# Reading a Helical Face: Binder Design Against a Calponin-Homology Domain

The surface at stake is a patch formed by two helices and the loops beside them. It is greasy in the middle and dotted with charged and polar groups around the rim. It belongs to a calponin-homology (CH) domain-containing protein from Euthyneura, and the binder covering it is a 64-residue minibinder made of three helices.

Target sequence: MAENRAKKSGLGADIEKKLEYRYDQEEAAGTMTAVMNWVNAVTAGEHEPIANQSQKELHRALRDGVMLCKLINKLLASEGKNKVSFQKKVASPFVAMGNIESYNKGAAEYGLSKEFLFQSGDLWEGRKGPFLNVINGIHSLGFLANSKGFQPAYTGQQTKLLDLE

Starting binder sequence: QDEYERYFTREEVERALRFALRALRSAGGSEARFLRRRIAKARRVIARMARREAAEEGGGGEEQ

Computed backbone of the complex, before any changes:
Amino acid sequence: MAENRAKKSGLGADIEKKLEYRYDQEEAAGTMTAVMNWVNAVTAGEHEPIANQSQKELHRALRDGVMLCKLINKLLASEGKNKVSFQKKVASPFVAMGNIESYNKGAAEYGLSKEFLFQSGDLWEGRKGPFLNVINGIHSLGFLANSKGFQPAYTGQQTKLLDLE
Amino acid sequence: QDEYERYFTREEVERALRFALRALRSAGGSEARFLRRRIAKARRVIARMARREAAEEGGGGEEQ
Repeated sequence: MAENRAKKSGLGADIEKKLEYRYDQEEAAGTMTAVMNWVNAVTAGEHEPIANQSQKELHRALRDGVMLCKLINKLLASEGKNKVSFQKKVASPFVAMGNIESYNKGAAEYGLSKEFLFQSGDLWEGRKGPFLNVINGIHSLGFLANSKGFQPAYTGQQTKLLDLE
Repeated sequence: QDEYERYFTREEVERALRFALRALRSAGGSEARFLRRRIAKARRVIARMARREAAEEGGGGEEQ
């Protein structure tokens, strides 16, 4: 009970493989590239850019929540709304979780529907299947920003990601 | 609701609490508000972890 580090069920492994396949499909469709390009463009000059669209690099770049907080603060500011608080110097995973929670609060304030707010563990753990929730969240945020006229515009393709659940 | 217990050991959360308390000593405004929320969260998580660990060390569930 104290340790949940290893997978316990073959059934869980089967479900996770299906989610990983869906992740690969979205990557092939260009969604991760569109997410990377938009996040980089919105935070340009304020954060080190994401280097490539691989799951590993997206996880590394987004994991501490700092870039996401900067992203949502640009969106909030464009509507005259209060910025979320976060810590730039992330000394521990616990602080990273706080930043991720701040992002979700800001995204909700910006108008993102609750089903597109991901669990902190989806980002922190970084397993490919659950990480799709992070990508879907940013993808949906990008379309919401477009609907509000935010620039630079998100260029991702409309897909079935929003209909996963 | 407490995915924190899934991802962190008690030692890790206690370390984070110590860092946040130290940082709060020189923080103001928005940063201080953020840190106070994290401190409160860390204390709640540590308390739950301690209760869970005590229950697990009691193992056999001796009731009577």

On the target, F94 and M97 form the greasy centre, with P93 beside them and E101 further along the same helix. A second helix offers G121, W124 and E125, while S85, F86 and Q87 line a loop at the edge. The binder's helix 1 brings E3, Y4 and Y7. F8 follows in a loop, A16 comes from helix 2, and helix 3 supplies E31, F34, R37, R38, K41 and A42.

Structures and binding effects alike are computed here, not measured. Each candidate is compared with the parent, meaning the best design so far.

## 1. E31Q with E56W

E31Q and E56W together left the binder's predicted hold on the target looser than the parent's. In helix 3, the parent's E31 hydrogen-bonded to target Q87; Q31 bonded to the backbone of target F86 instead. Position 56 had no steady target contact before or after. One polar contact had simply been exchanged for another, so the contacts don't clearly explain the loss, and the two replacements can't be separated. The parent stayed as it was.

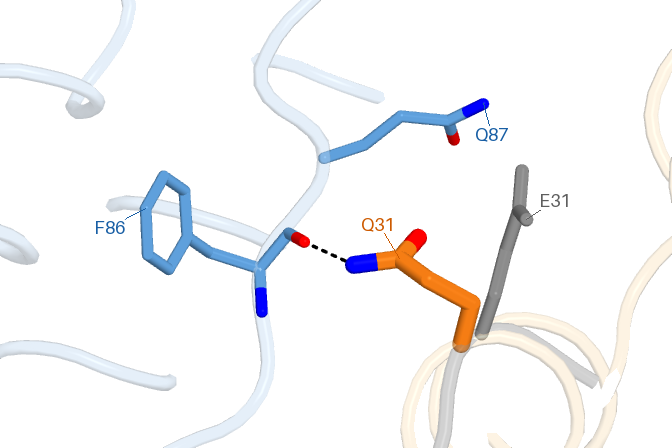
Close-up of E31Q, with the old side chain in gray, the new one in orange and target residues F86 and Q87 in blue. Throughout, dashed lines are the polar contacts of just the one model drawn; the text goes by what most predictions agree on, which may be fewer bonds.

## 2. Y4N with R38F

Pairing Y4N with R38F seemed to hurt binding badly, according to the prediction. In the parent, Y4 on helix 1 lay against target F94, M97 and E101 and hydrogen-bonded to E101. R38 on helix 3 formed a salt bridge with that same E101, bonded to the backbone of F94 and covered F94 and G98. The candidate's placement could not be modelled reliably. A likely reason is that the pair gave up both an aromatic ring and a positive charge around F94 and E101. The parent was kept.

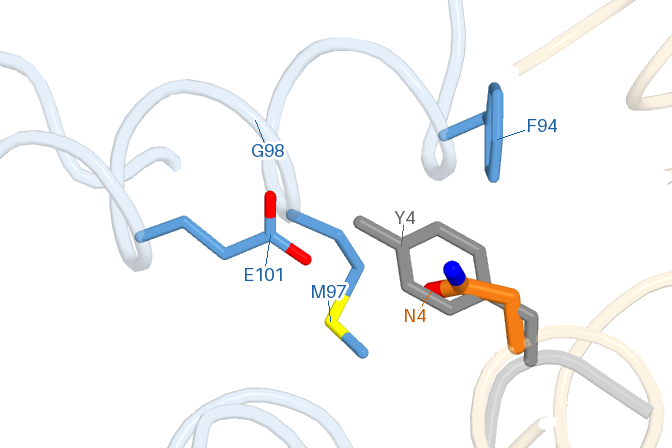
Close-up of Y4N, with target residues F94, M97, G98 and E101.

## 3. F34A with R38D

With F34A and R38D, the binder was likely far looser than the parent, by the model's reckoning. F34, on helix 3, had covered target S85, F86, Q87 and G98, and R38 had its salt bridge to E101. Alanine offers far less surface than phenylalanine, and aspartate would set a negative charge near the target's own negative E101. Either change could plausibly do harm, but the trial doesn't divide the blame, and no dependable pose emerged. Neither replacement was kept.

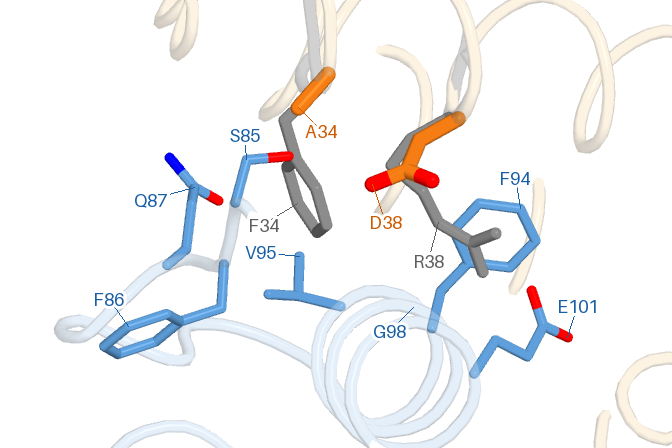
Close-up of F34A and R38D laid onto the earlier design's pose, with target residues S85, F86, Q87, F94, V95, G98 and E101.

## 4. E3L

As long as E3L was included, the binder was expected to underperform the parent. This was a single replacement, so the effect belongs to position 3. E3, near the start of helix 1, had hydrogen-bonded to the backbone of target G121. Leucine's side chain cannot form such a bond, which probably accounts for the loss, although the new pose was itself uncertain. E3 remained in the parent.

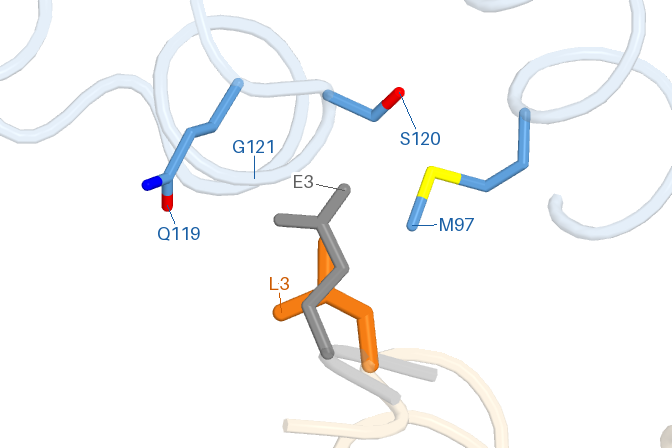
Close-up of E3L, with target residues M97, Q119, S120 and G121.

## 5. F8L with A55L

Provided F8L and A55L were present, the binder's hold on the target was predicted to tighten. Position 8 sits in the loop after helix 1. F8 had rested on target P93, F94 and M97; L8 kept P93 and F94, while F34 lost its touch on G98. Position 55 had no steady target contact either way. Leucine is smaller but still greasy, so it plausibly suits this spot, yet the contact list alone doesn't explain a gain, and A55L may have contributed. Both replacements were carried forward.

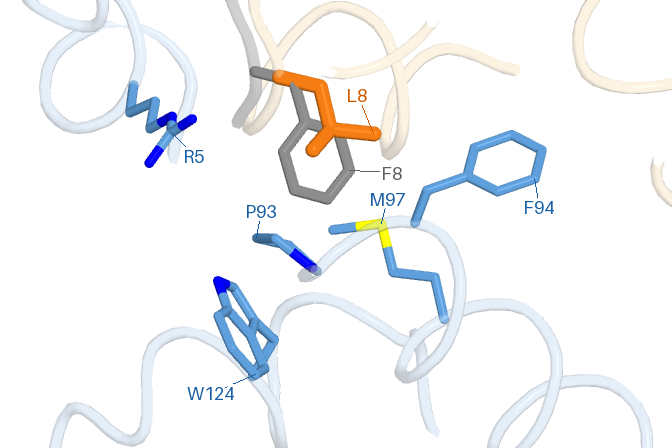
Close-up of F8L, with target residues R5, P93, F94, M97 and W124.

## 6. A23D

The A23D candidate seemed to bind the target more strongly than the parent, again as a prediction. A23, on helix 2, had no steady target contact, and D23 only grazed target Q87. Elsewhere, the binder's E12 came to rest against target P93. Aspartate may find a polar neighbour in Q87, but so light a contact is thin evidence for the cause. D23 joined the parent.

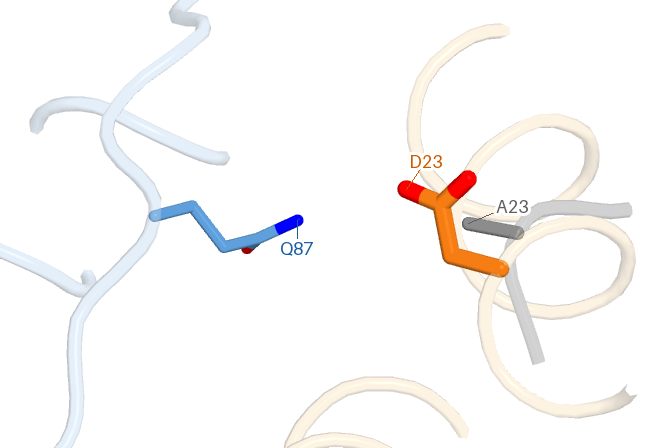
Close-up of A23D, with target residue Q87.

## 7. D23N

D23N left the binder's modelled hold on the target much looser than the parent's. Asparagine is nearly the same size as aspartate and made the same faint contact with target Q87, but it carries no negative charge. That suggests the charge mattered here, though its partner isn't visible in the contacts. Farther away, E3 lost its bond to the backbone of G121 and F19 lost its contact with target A91. D23 was retained.

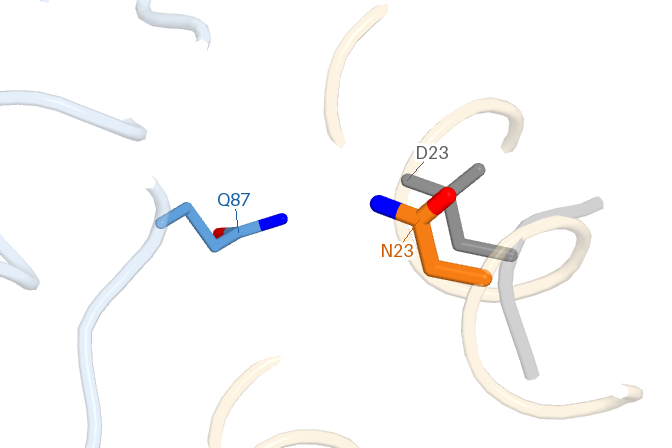
Close-up of D23N, with target residue Q87.

## 8. E12R with A16V

E12R combined with A16V seemed to hurt binding severely, as computed. Both positions are on helix 2. In the parent, E12 used its backbone to hydrogen-bond to target S92 while its side chain leaned on P93, and the small A16 sat against F94. The candidate had no trustworthy pose. Arginine reverses the charge at 12 and valine adds bulk at 16; either might be at fault, and the trial can't say which. The parent was unchanged.

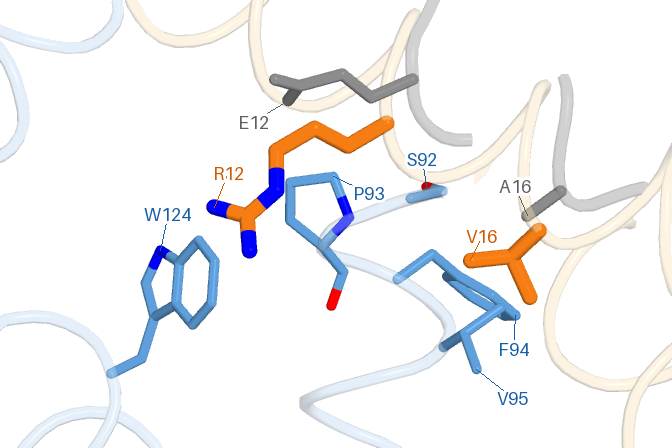
Close-up of E12R and A16V laid onto the earlier design's pose, with target residues S92, P93, F94, V95 and W124.

## 9. L8E

Carrying L8E, the binder was likely far looser than the parent, the prediction said. In the current parent, L8 covered target P93, F94 and M97. Glutamate puts a negative charge where the target offers mostly greasy surface, a probable reason for the loss, and the interface could no longer be placed with confidence. L8 was kept.

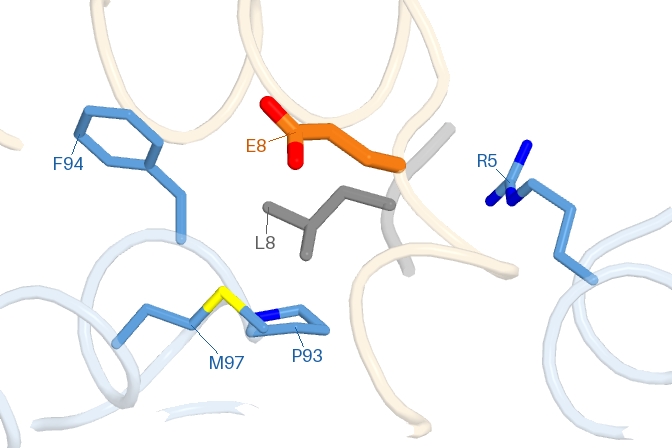
Close-up of L8E laid onto the earlier design's pose, with target residues R5, P93, F94 and M97.

## 10. R6W with F19M

As long as R6W and F19M were both included, the binder was predicted to underperform the parent. R6, on helix 1, had no steady target contact, whereas W6 settled against target A2 and R5. On helix 2, M19 kept the contact with target A91 that F19 had made. On paper the candidate gained contact, so the contacts don't explain the loss. Neither replacement was adopted.

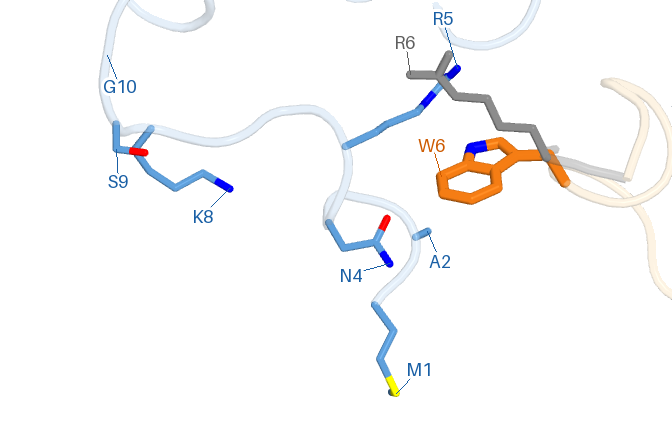
Close-up of R6W, with target residues M1, A2, N4, R5, K8, S9 and G10.

## 11. Y7N with T9I

Provided Y7N and T9I were present, the binder's hold was expected to loosen greatly. Y7, on helix 1, had covered target M97, G121, W124 and E125 and hydrogen-bonded to E125. T9, in the loop, had no steady target contact. Asparagine lacks the aromatic ring that filled this area, a likely contributor, but T9I can't be cleared. The model offered no firm pose, and the parent stood.

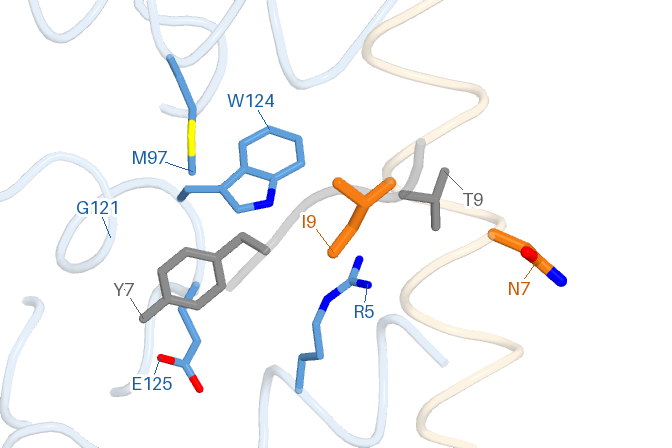
Close-up of Y7N and T9I laid onto the earlier design's pose, with target residues R5, M97, G121, W124 and E125.

## 12. Y4M with T9W

The candidate with Y4M and T9W seemed, in the prediction, to bind far less strongly than the parent. Methionine is greasy, but it has neither the ring nor the hydroxyl with which Y4 had met target F94, M97 and E101. That may be the cause, although T9W placed a large side chain in the loop at the same time. The binding pose was unclear, and both original residues stayed.

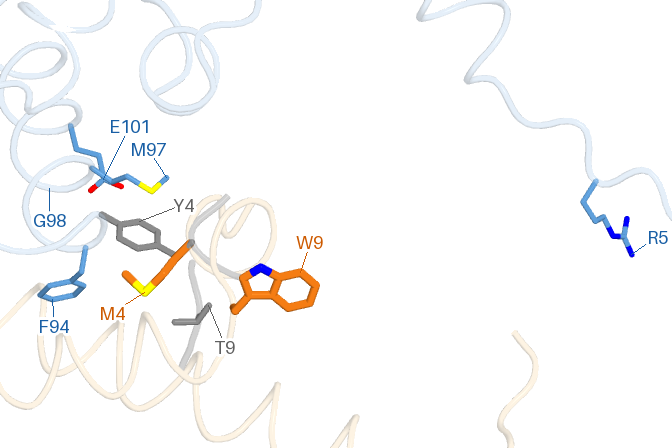
Close-up of Y4M and T9W, with target residues R5, F94, M97, G98 and E101.

## 13. L8T

L8T left the binder's predicted hold much looser than the parent's. The pose shifted: T8 met target S92 instead of P93, F94 and M97. Y7 gained P93, but E3 lost S120 and its bond to the backbone of G121, and Y4 lost E101. Threonine is smaller and more polar than leucine, so it probably anchored the greasy centre poorly. L8 remained.

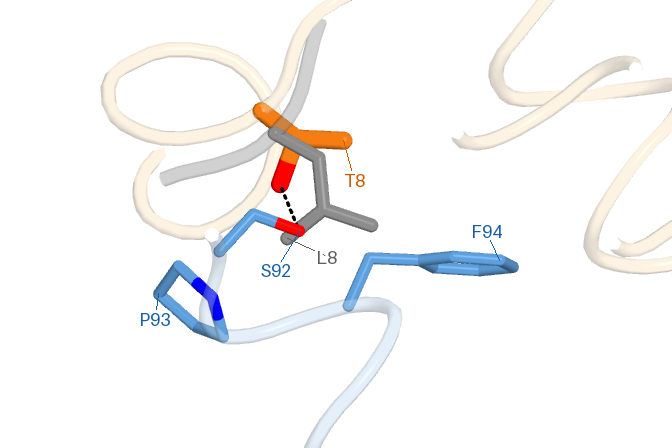
Close-up of L8T, with the old binder laid onto the new pose and target residues S92, P93 and F94.

## 14. R6E

R6E, on its own, seemed to hurt binding, according to the model. Neither R6 nor E6 made a steady target contact, so the contacts offer no explanation. What did change was the charge, from positive to negative. R6 stayed in the parent.

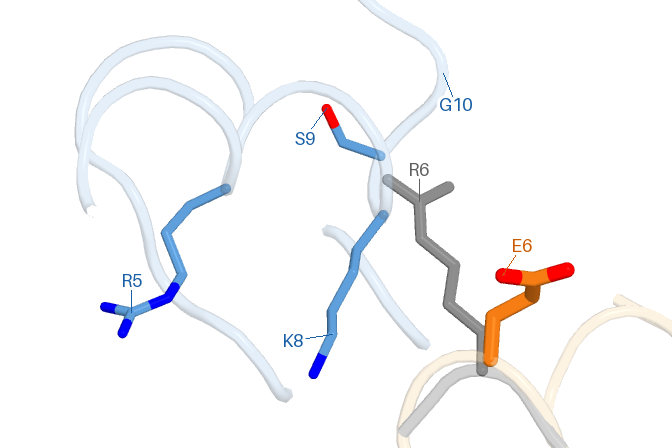
Close-up of R6E, with target residues R5, K8, S9 and G10.

## 15. Y7F with F34Y

With Y7F and F34Y, the binder was likely tighter than the parent, as predicted. F7 kept the contacts with target M97, G121, W124 and E125 but lost the hydrogen bond to E125, while R6 now formed a salt bridge with that residue. Y34 still covered S85, F86 and Q87 and added a hydrogen bond to the backbone of G98. These new polar contacts may outweigh the lost one, but the trial doesn't show which replacement helped. Both were carried forward.

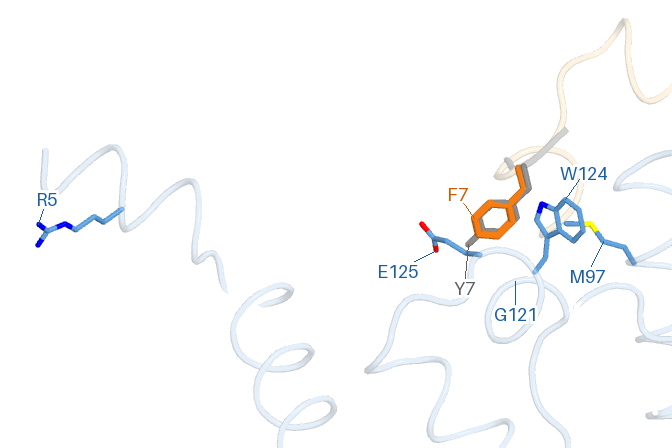
Close-up of Y7F, with target residues R5, M97, G121, W124 and E125.

## 16. V13L with R38L

As long as V13L and R38L were included, the binder was predicted to fall far behind the parent. V13, on helix 2, had rested on target F94. R38 had covered F94, bonded to its backbone and paired with E101. Leucine cannot replace the positive charge at 38, a probable cause, though the bulkier L13 may also have interfered. No reliable pose was found, and the parent was kept.

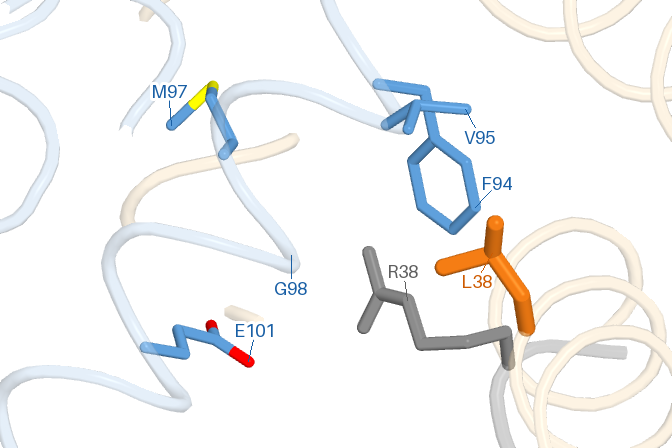
Close-up of R38L, with target residues F94, V95, M97, G98 and E101.

## 17. E3P with Y4F

Provided E3P and Y4F were present, the binder's hold was expected to loosen greatly. P3 only brushed target M97 and S120, without E3's bond to the backbone of G121. F4 still covered F94, M97 and E101 but lost the hydrogen bond to E101. R6 also lost its salt bridge with E125. Losing these polar links plausibly explains the drop, though the two replacements can't be weighed separately. Neither was kept.

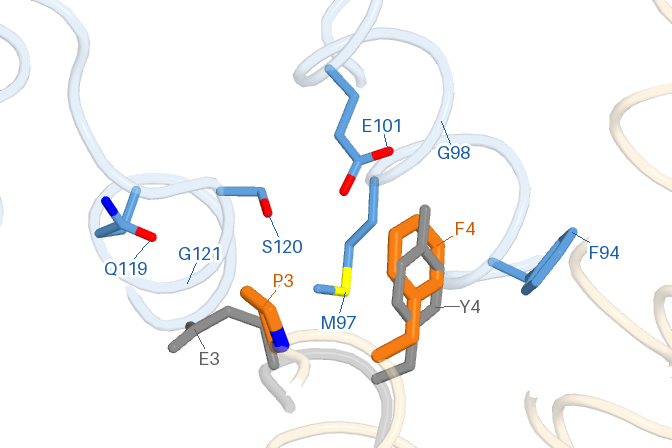
Close-up of E3P and Y4F, with target residues F94, M97, G98, E101, Q119, S120 and G121.

## The overall best

The best design was therefore the candidate from trial 15, which carries Y7F, F8L, A23D, F34Y and A55L relative to the start. It is predicted to bind far more strongly than the starting design, and its interface is modelled with confidence.

Final binder sequence: QDEYERFLTREEVERALRFALRDLRSAGGSEARYLRRRIAKARRVIARMARREALEEGGGGEEQ

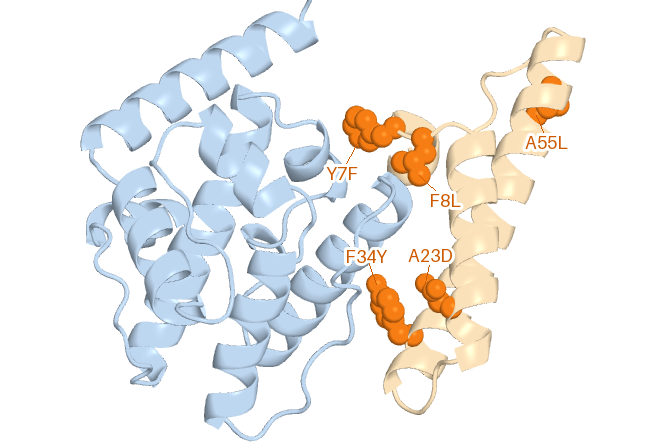
The whole final complex, with the target in pale blue, the binder in pale orange and the side chains that differ from the start as orange spheres.

## What this target wants from a binder

The predictions favor a greasy centre held in place by polar contacts at its rim. Position 8 is the clearest case: leucine was favored over glutamate and threonine, each tested alone, so this spot facing P93, F94 and M97 calls for a greasy side chain. Position 7 appears to want an aromatic ring against M97 and W124. Phenylalanine sat in a better candidate and asparagine in a much worse one, both alongside other changes.

Around the rim, E3 is worth keeping for its bond to the backbone of G121, since leucine alone was predicted to weaken binding. Tyrosine at 4 and arginine at 38 both engage F94 and E101. Every replacement tried at either position scored far worse, but always with a partner, so the case is strong rather than proven. At 34, a large aromatic looks suitable, and tyrosine can also reach the backbone of G98.

Charge seems to matter even where contact is slight. Aspartate was favored over both alanine and asparagine at 23, and arginine over glutamate at 6. The predictions advise against polar or charged side chains at 8 and against losing the positive charge at 38. They also urge caution with added bulk at 13 and 16, where the small residues facing F94 were never tested separately.